Student: The target is diadenosine tetraphosphate (Ap4A) hydrolase from Actinomycetes, and the binder is an antibody Fv.

Target sequence: MTPEPCPICAKHRGDGPLVGPVLHEDRLVVASLRADGPPGYAFVETRRHVGGLEDLTPDEAAALGRTTSGLARALAAVLPVERVHTFVAGLGVDHLHQHVYVRPRGTPADVPWWPPAPSALALDASTLAVRLRAQLS

Starting design: VH: QVQLVQSGAEVKKPGASVKVSCKASGYTFTEHSLHWVRQAPGQGLEWMGRIDPKDGGTKYAPRLQDRVTMTRDTSTSTVYMELSSLRSEDTAVYYCARLGNLRERGMDYWGQGTTVTVSS VL: DVVMTQSPLSLPVTLGQPASISCKSSQSLFKGGYYASINWFQQRPGQSPRRLIYENVKRDSGVPDRFSGSGSGTDFTLKISRVEAEDVGVYYCMQIGPDPYTFGQGTRLEIK

In silico complex, binder last:
Amino acid sequence: MTPEPCPICAKHRGDGPLVGPVLHEDRLVVASLRADGPPGYAFVETRRHVGGLEDLTPDEAAALGRTTSGLARALAAVLPVERVHTFVAGLGVDHLHQHVYVRPRGTPADVPWWPPAPSALALDASTLAVRLRAQLS
Amino acid sequence: QVQLVQSGAEVKKPGASVKVSCKASGYTFTEHSLHWVRQAPGQGLEWMGRIDPKDGGTKYAPRLQDRVTMTRDTSTSTVYMELSSLRSEDTAVYYCARLGNLRERGMDYWGQGTTVTVSS
Amino acid sequence: DVVMTQSPLSLPVTLGQPASISCKSSQSLFKGGYYASINWFQQRPGQSPRRLIYENVKRDSGVPDRFSGSGSGTDFTLKISRVEAEDVGVYYCMQIGPDPYTFGQGTRLEIK
């Protein structure tokens, strides 16, 4: 029987690459920037291998919500934010992870919320991570 | 406090095998991979591989993968590294090291090292 | 394999003077969905390596503020603002991105 090949579980134990700077880490959730994504694009994921929102414990649901809200506040403090969008899809990787990303201030009204529009901001993930971590503390 | 305590020095002949242990304490053993790094006399550091203590999964450096085996015992929080078909160039200090938390990723705690001498 | 190249390999320094150690990777550590970073280690004579810097720039707990890291992409630097006698040893950079993890060759810092 083949062990489950979950890249997120393995990454949390030190087996496999990170996708970007880690913004927050506790016993229940991890938040990371997506280094190759638009500025402010992040993931908030569970520590435990949870397949979907319906399988969260109450403590996990609270931790996910609190971390996402804190990240949204940090993004709004650092970037020109009109709206922070979030979603859970789970069609590729079966470990629960929430997408969190920014609709920049001044985005034309006819630009759809998804997929994220290309950003004119030139801010690398490492620099942004330093700023966001300062807001999250 | 995190500690990694390794087994004592070994003297081996060419062609033999050596098995070095690394006992971990002060943290949840299954939450951090353990890595092995060796250092030949007067030389730099060489990564040998890692073991995920939760499921026993391993990844080895390609240069060593035919000769190295890593195992763990969760009941004693101990990792083992076995190197077979020893050669004189395998003479080195062998270190185990823990991979740190996601925000502080890297080898944050090291064992004291185990000297392995391969001589005819 | 990502090759990490340090320079200089030997660094004699007068007490109280600054020191600078370069580490260059053979490819960008930010490529193909990887986000990799550099650790810097100090190995004093007869001792195990000790981590100084993680994530390119962050000092580990208990590391004096005279040590600083910088750089991104392929070029990374460790600086010591004022070298002290206790800083004698060998300094290594290490990448923790794609397997295998790889170290620079080491830079031996000595007081001249």

Where on the target does the antibody sit?

Tutor: Mainly along the stretch from K11 to E25, which runs from a helix through a loop into a strand, with V30, A35, D36 and the helical R133 nearby. Numbering is sequential along each chain, and antibody residues carry the label VH or VL. All structures and binding effects here are computed estimates that no experiment has tested.

Student: Taking the start as our reference, does the VH N101F mutant bind less or more avidly?

Tutor: Far less avidly, by prediction. VH N101, in CDR-H3, only grazes the target's E25, and with phenylalanine the complex cannot be modelled reliably. A large nonpolar ring may suit this polar spot poorly.

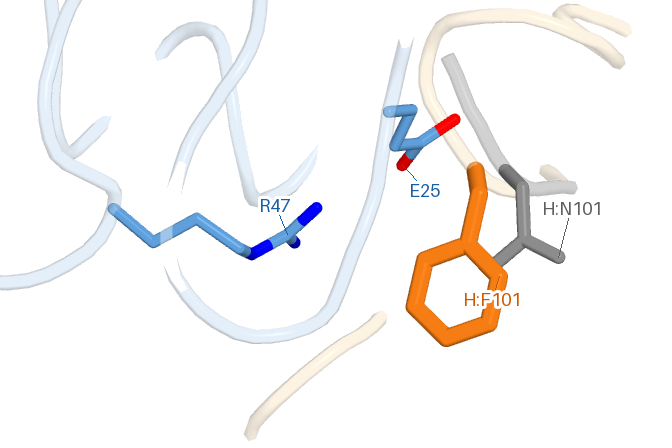
VH N101F near target E25 and R47, with the old side chain in gray, the new one in orange and target residues in blue. Each close-up shows one of several predicted models, with close polar atoms joined by dashes; only those that persist from model to model count as bonds in the text.

Student: How does VL K58V change binding?

Tutor: It leaves predicted binding about as it is. The lysine lies near the target's similarly positive R133, which valine merely brushes. Any relief of repulsion may be offset by CDR-H3, which gains contact with target R133 but loses packing against E25. The reference stays.

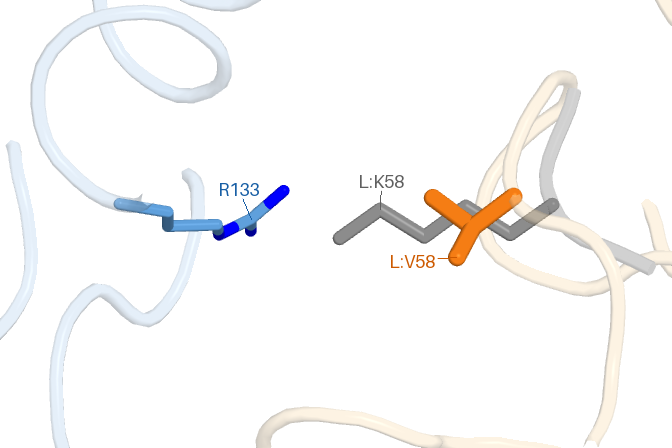
VL K58V beside target R133.

Student: How does binding shift, if at all, with VL G33E?

Tutor: It shifts sharply downward in the prediction. This CDR-L1 glycine lightly touches target L18, V19 and D36, and the mutant has no dependable placement. Glutamate might repel D36, or the position may have trouble accepting a side chain.

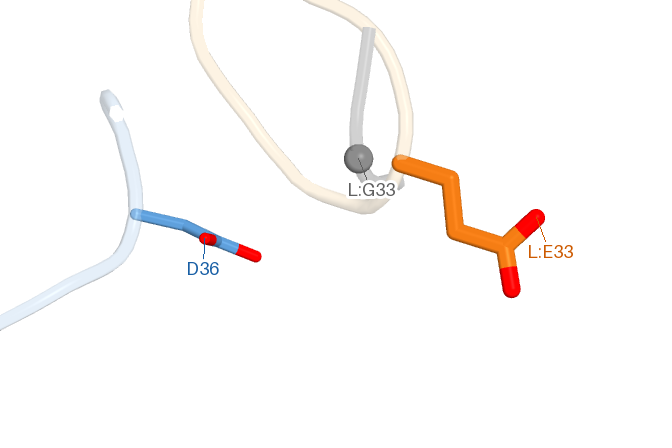
VL G33E beside target D36.

Student: Would VH K54E be worth keeping?

Tutor: Yes, predicted binding improves, and this mutant becomes the reference. The CDR-H2 lysine rests against the target's R13, bringing positive charges together. Glutamate keeps the contact and reverses the charge, which probably suits the arginine better, although no salt bridge appears.

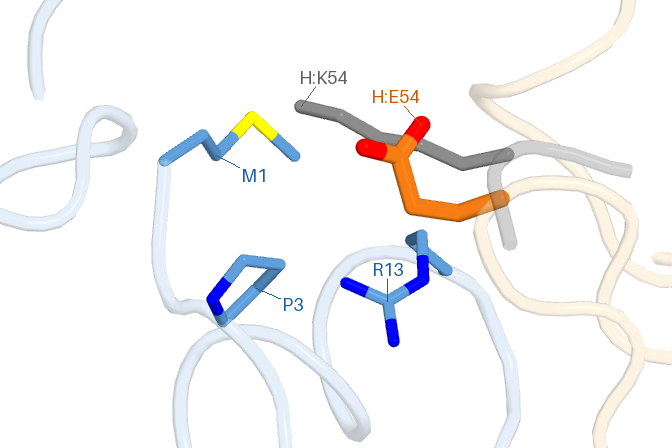
VH K54E with target M1, P3 and R13.

Student: Does VL E55N bind less or more avidly than this new reference?

Tutor: It is expected to bind much less avidly. The CDR-L2 glutamate forms a salt bridge with target R133, and no trustworthy complex emerges with asparagine. A shorter, neutral amide cannot replace that charge pairing, which suggests the bridge matters.

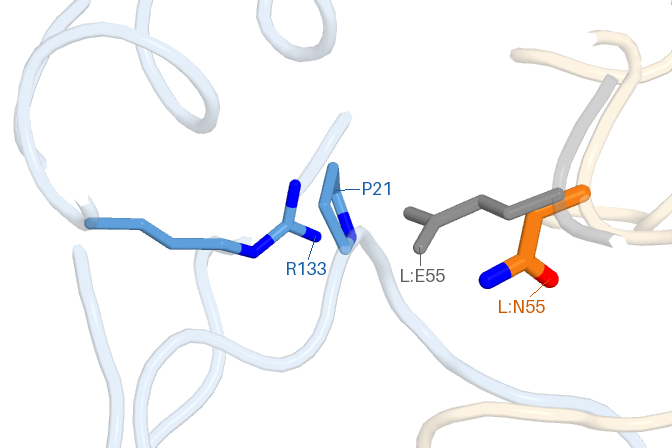
VL E55N with target P21 and R133.

Student: What does VH S33W do to binding?

Tutor: It erodes modelled binding. In the reference, this CDR-H1 serine hydrogen-bonds backbone to backbone with target R13 and also bonds to the backbone of G14. Tryptophan lies against G14 and D15 and still bonds to the R13 backbone, but the original bonds go, and VH D52 loses its packing against R13 and D15. The bulky ring seems to disturb a close fit.

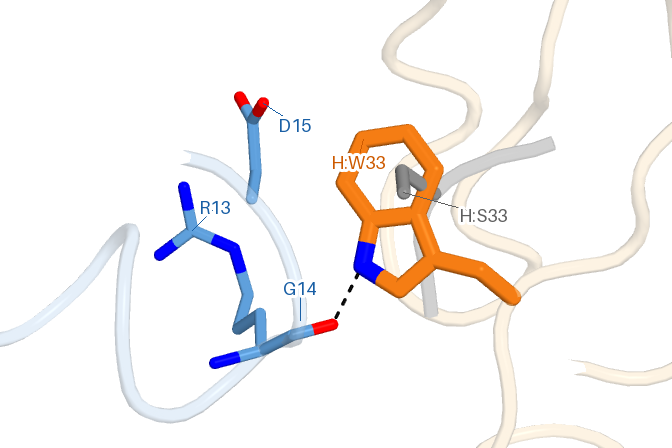
VH S33W with target R13, G14 and D15.

Student: Does binding shift with VL G33M?

Tutor: It is predicted to shift far downward. The glycine's faint contacts with target L18, V19 and D36 give way to a complex too uncertain to interpret. Methionine is neutral, so charge alone is unlikely to explain the trouble here.

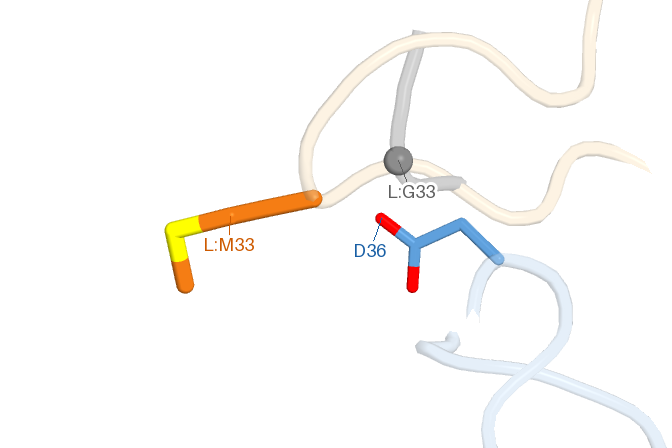
VL G33M beside target D36.

Student: Would VL G33L be worth adopting?

Tutor: No, computed binding declines steeply, again without a reliable arrangement on the target. Glutamate, methionine and leucine all fare badly where glycine hardly touches anything. I infer that the loop needs either glycine's small size or its unusual backbone freedom.

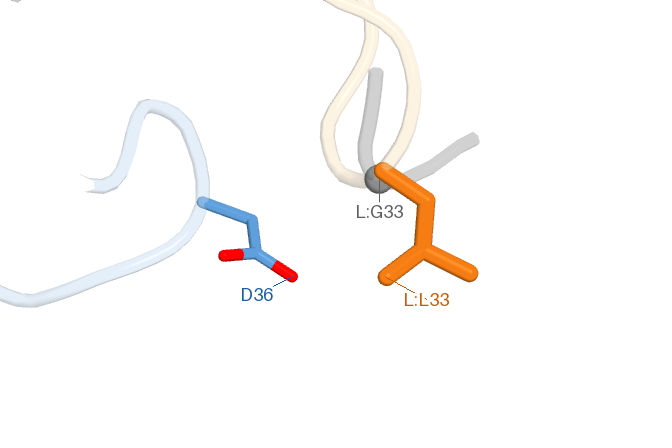
VL G33L beside target D36.

Student: Does the VL Y35W mutant bind less or more avidly?

Tutor: About equally avidly, by prediction, so tyrosine stays. Both CDR-L1 residues make a backbone hydrogen bond with target L18 and lie against L18, G20, P21 and A35. Tryptophan reaches A125 and S126 but gives up V19, while VH L102 loses contact with target V22. The gains and losses may cancel.

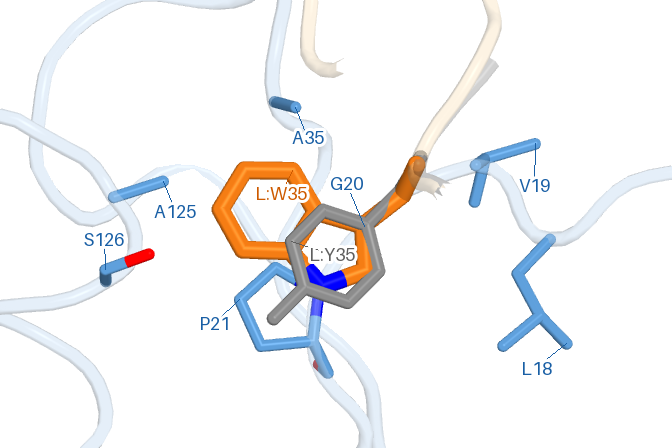
VL Y35W with target L18, V19, G20, P21, A35, A125 and S126.

Student: How does VH E54I change binding?

Tutor: It severely erodes predicted binding. Glutamate rests against target R13, whereas the isoleucine mutant cannot be placed with confidence. Isoleucine also lacks the original lysine's positive charge, so removing that charge is apparently not enough. This position probably favors a flexible, acidic side chain over a branched, nonpolar one.

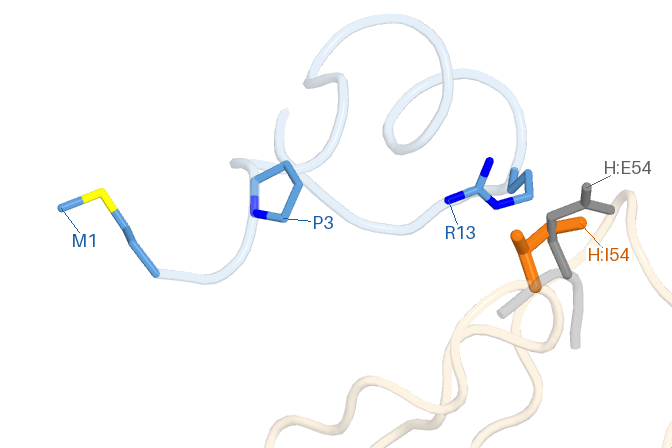
VH E54I with target M1, P3 and R13.

Student: Which way, if any, does binding shift with VH S33T?

Tutor: It shifts upward in the prediction, and the substitution joins VH K54E in the reference. Threonine preserves serine's backbone pairing with target R13, moves its other hydrogen bond from the G14 backbone to that of R13, and extends its packing from G14 to D15, although VH D52 stops packing there. An added methyl group plausibly fills a space too small for tryptophan.

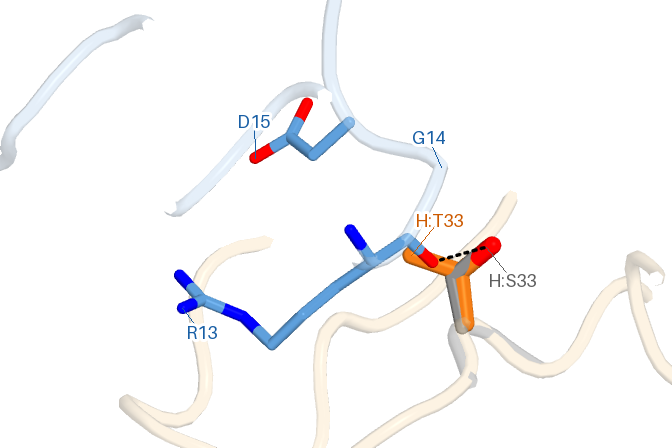
VH S33T with target R13, G14 and D15.

Student: On this reference, would VH N101F be worth keeping?

Tutor: No, expected binding declines. Asparagine skims target E25, and phenylalanine only skims H12, E25 and R47. VH R105 gains contacts with target G16 and L18, but VH L102 loses its backbone hydrogen bond to E25. The ring may unsettle its neighbor while adding little itself.

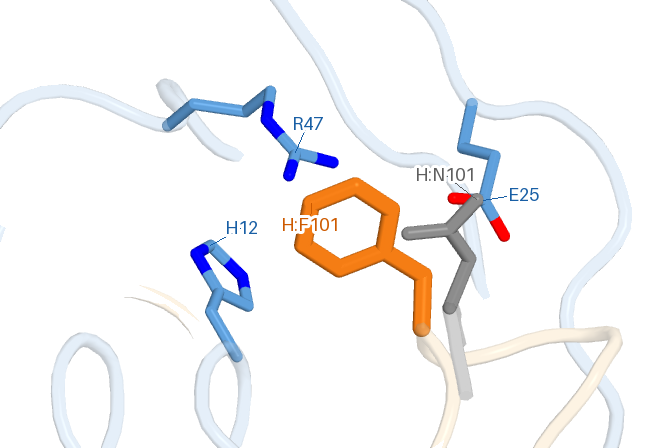
VH N101F with target H12, E25 and R47.

Student: Does VL Y34V bind less or more avidly than the reference?

Tutor: More avidly, as modelled, so it is carried forward. Both tyrosine and valine sit against target P17. With valine, VL F30 gains packing against target A35, VL Y35 against V19, and VH D52 against D15. The smaller side chain may let the surrounding loops settle closer.

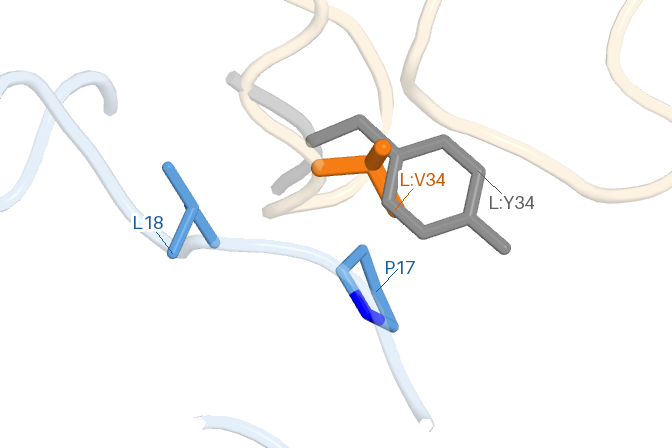
VL Y34V with target P17 and L18.

Student: How does VH L102H affect binding?

Tutor: It greatly erodes computed binding. Leucine nestles among target H12, V22, E25 and V30, with its backbone bonded to E25. Histidine touches the same residues and bonds to E25, but the backbone bond is gone. VH R105 also loses its bond to the target's H12 backbone, and VH D55 comes near the like-charged target D15. A polar ring probably suits the valine-lined patch less well than leucine does.

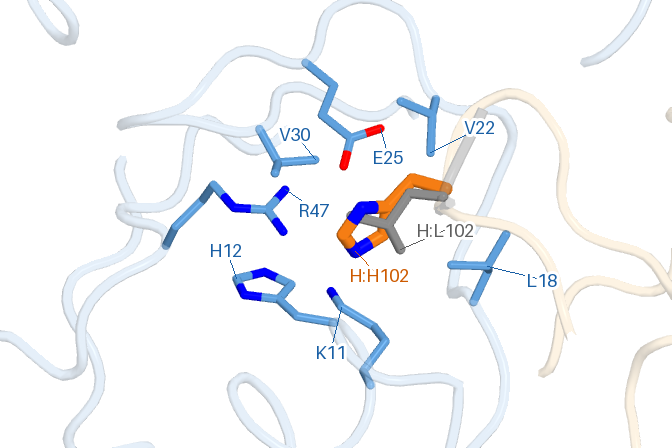
VH L102H with target K11, H12, L18, V22, E25, V30 and R47.

Student: How does binding shift, if at all, with VH D55S?

Tutor: Predicted binding hardly shifts, and the reference is unchanged. This CDR-H2 aspartate forms a salt bridge with target R13 in the starting design, but only brushes it in the reference. Serine does the same, so there seems little to lose.

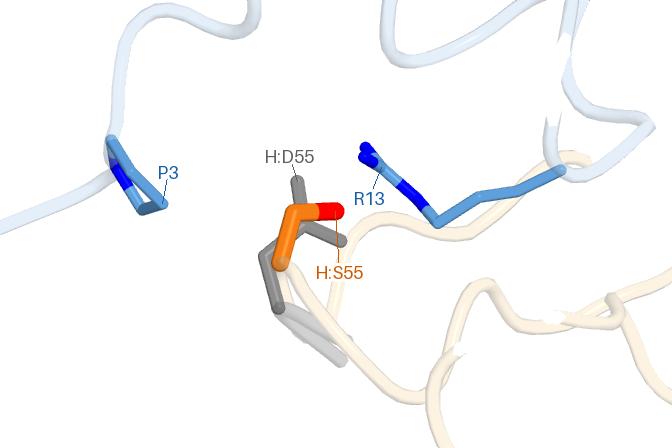
VH D55S with target P3 and R13.

Student: If VH R105I were adopted, would it be worth keeping?

Tutor: No, modelled binding declines. The CDR-H3 arginine hydrogen-bonds to the backbone of target K11 and H12 and leans on L18. Isoleucine retains only the L18 contact, and VH T33 also loses a bond to the target's R13 backbone. Nonpolar contact apparently cannot replace arginine's long reach and hydrogen-bond donors.

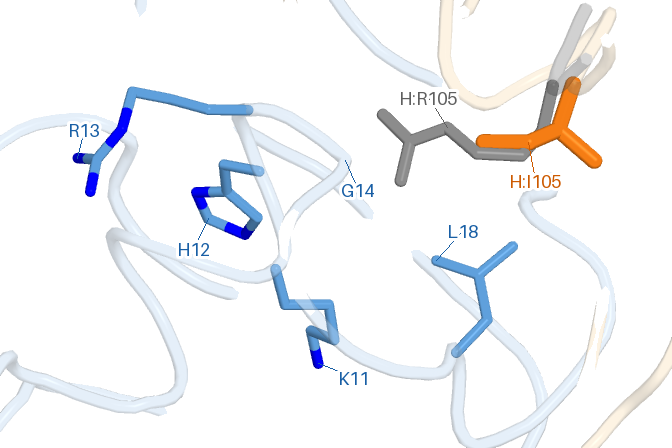
VH R105I with target K11, H12, R13, G14 and L18.

Student: Which design comes out best overall?

Tutor: The one carrying VH S33T/K54E and VL Y34V. It is predicted to bind far better than the start, and its interface is modelled with confidence.

Its sequence: VH: QVQLVQSGAEVKKPGASVKVSCKASGYTFTEHTLHWVRQAPGQGLEWMGRIDPEDGGTKYAPRLQDRVTMTRDTSTSTVYMELSSLRSEDTAVYYCARLGNLRERGMDYWGQGTTVTVSS VL: DVVMTQSPLSLPVTLGQPASISCKSSQSLFKGGVYASINWFQQRPGQSPRRLIYENVKRDSGVPDRFSGSGSGTDFTLKISRVEAEDVGVYYCMQIGPDPYTFGQGTRLEIK

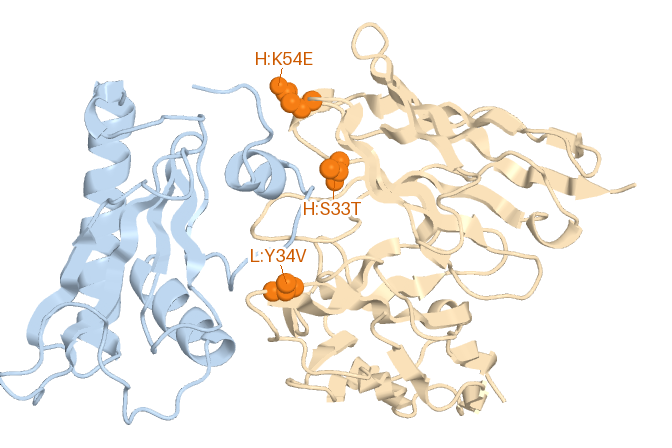
The whole final complex, with the target in pale blue, the binder in pale orange and the side chains that differ from the start as orange spheres.

Student: So what does this target want from a binder?

Tutor: Around the target's K11 to D15, the predictions favor matched charges and hydrogen bonds to the backbone. Acidic VH D52 and E54 face R13, and VH R50 pairs with D15, though among these only position 54 is varied. A small threonine at VH 33 and a long arginine at VH 105 hold the target's backbone. Elsewhere, glutamate at VL 55 is favored opposite target R133.

For the less polar surfaces, they favor leucine at VH 102 against target V22 and V30, with its backbone bonded to E25. They also favor a compact valine at VL 34 against target P17, and an aromatic ring at VL 35, either tyrosine or tryptophan, along the target loop from L18 to P21.

They argue against large rings at VH 33 and VH 101, lysine or isoleucine at VH 54, histidine at VH 102, and giving up the polar contacts of VL E55 or VH R105. They also favor leaving glycine at VL 33, where bulkier residues cost a great deal even though the glycine scarcely meets the target.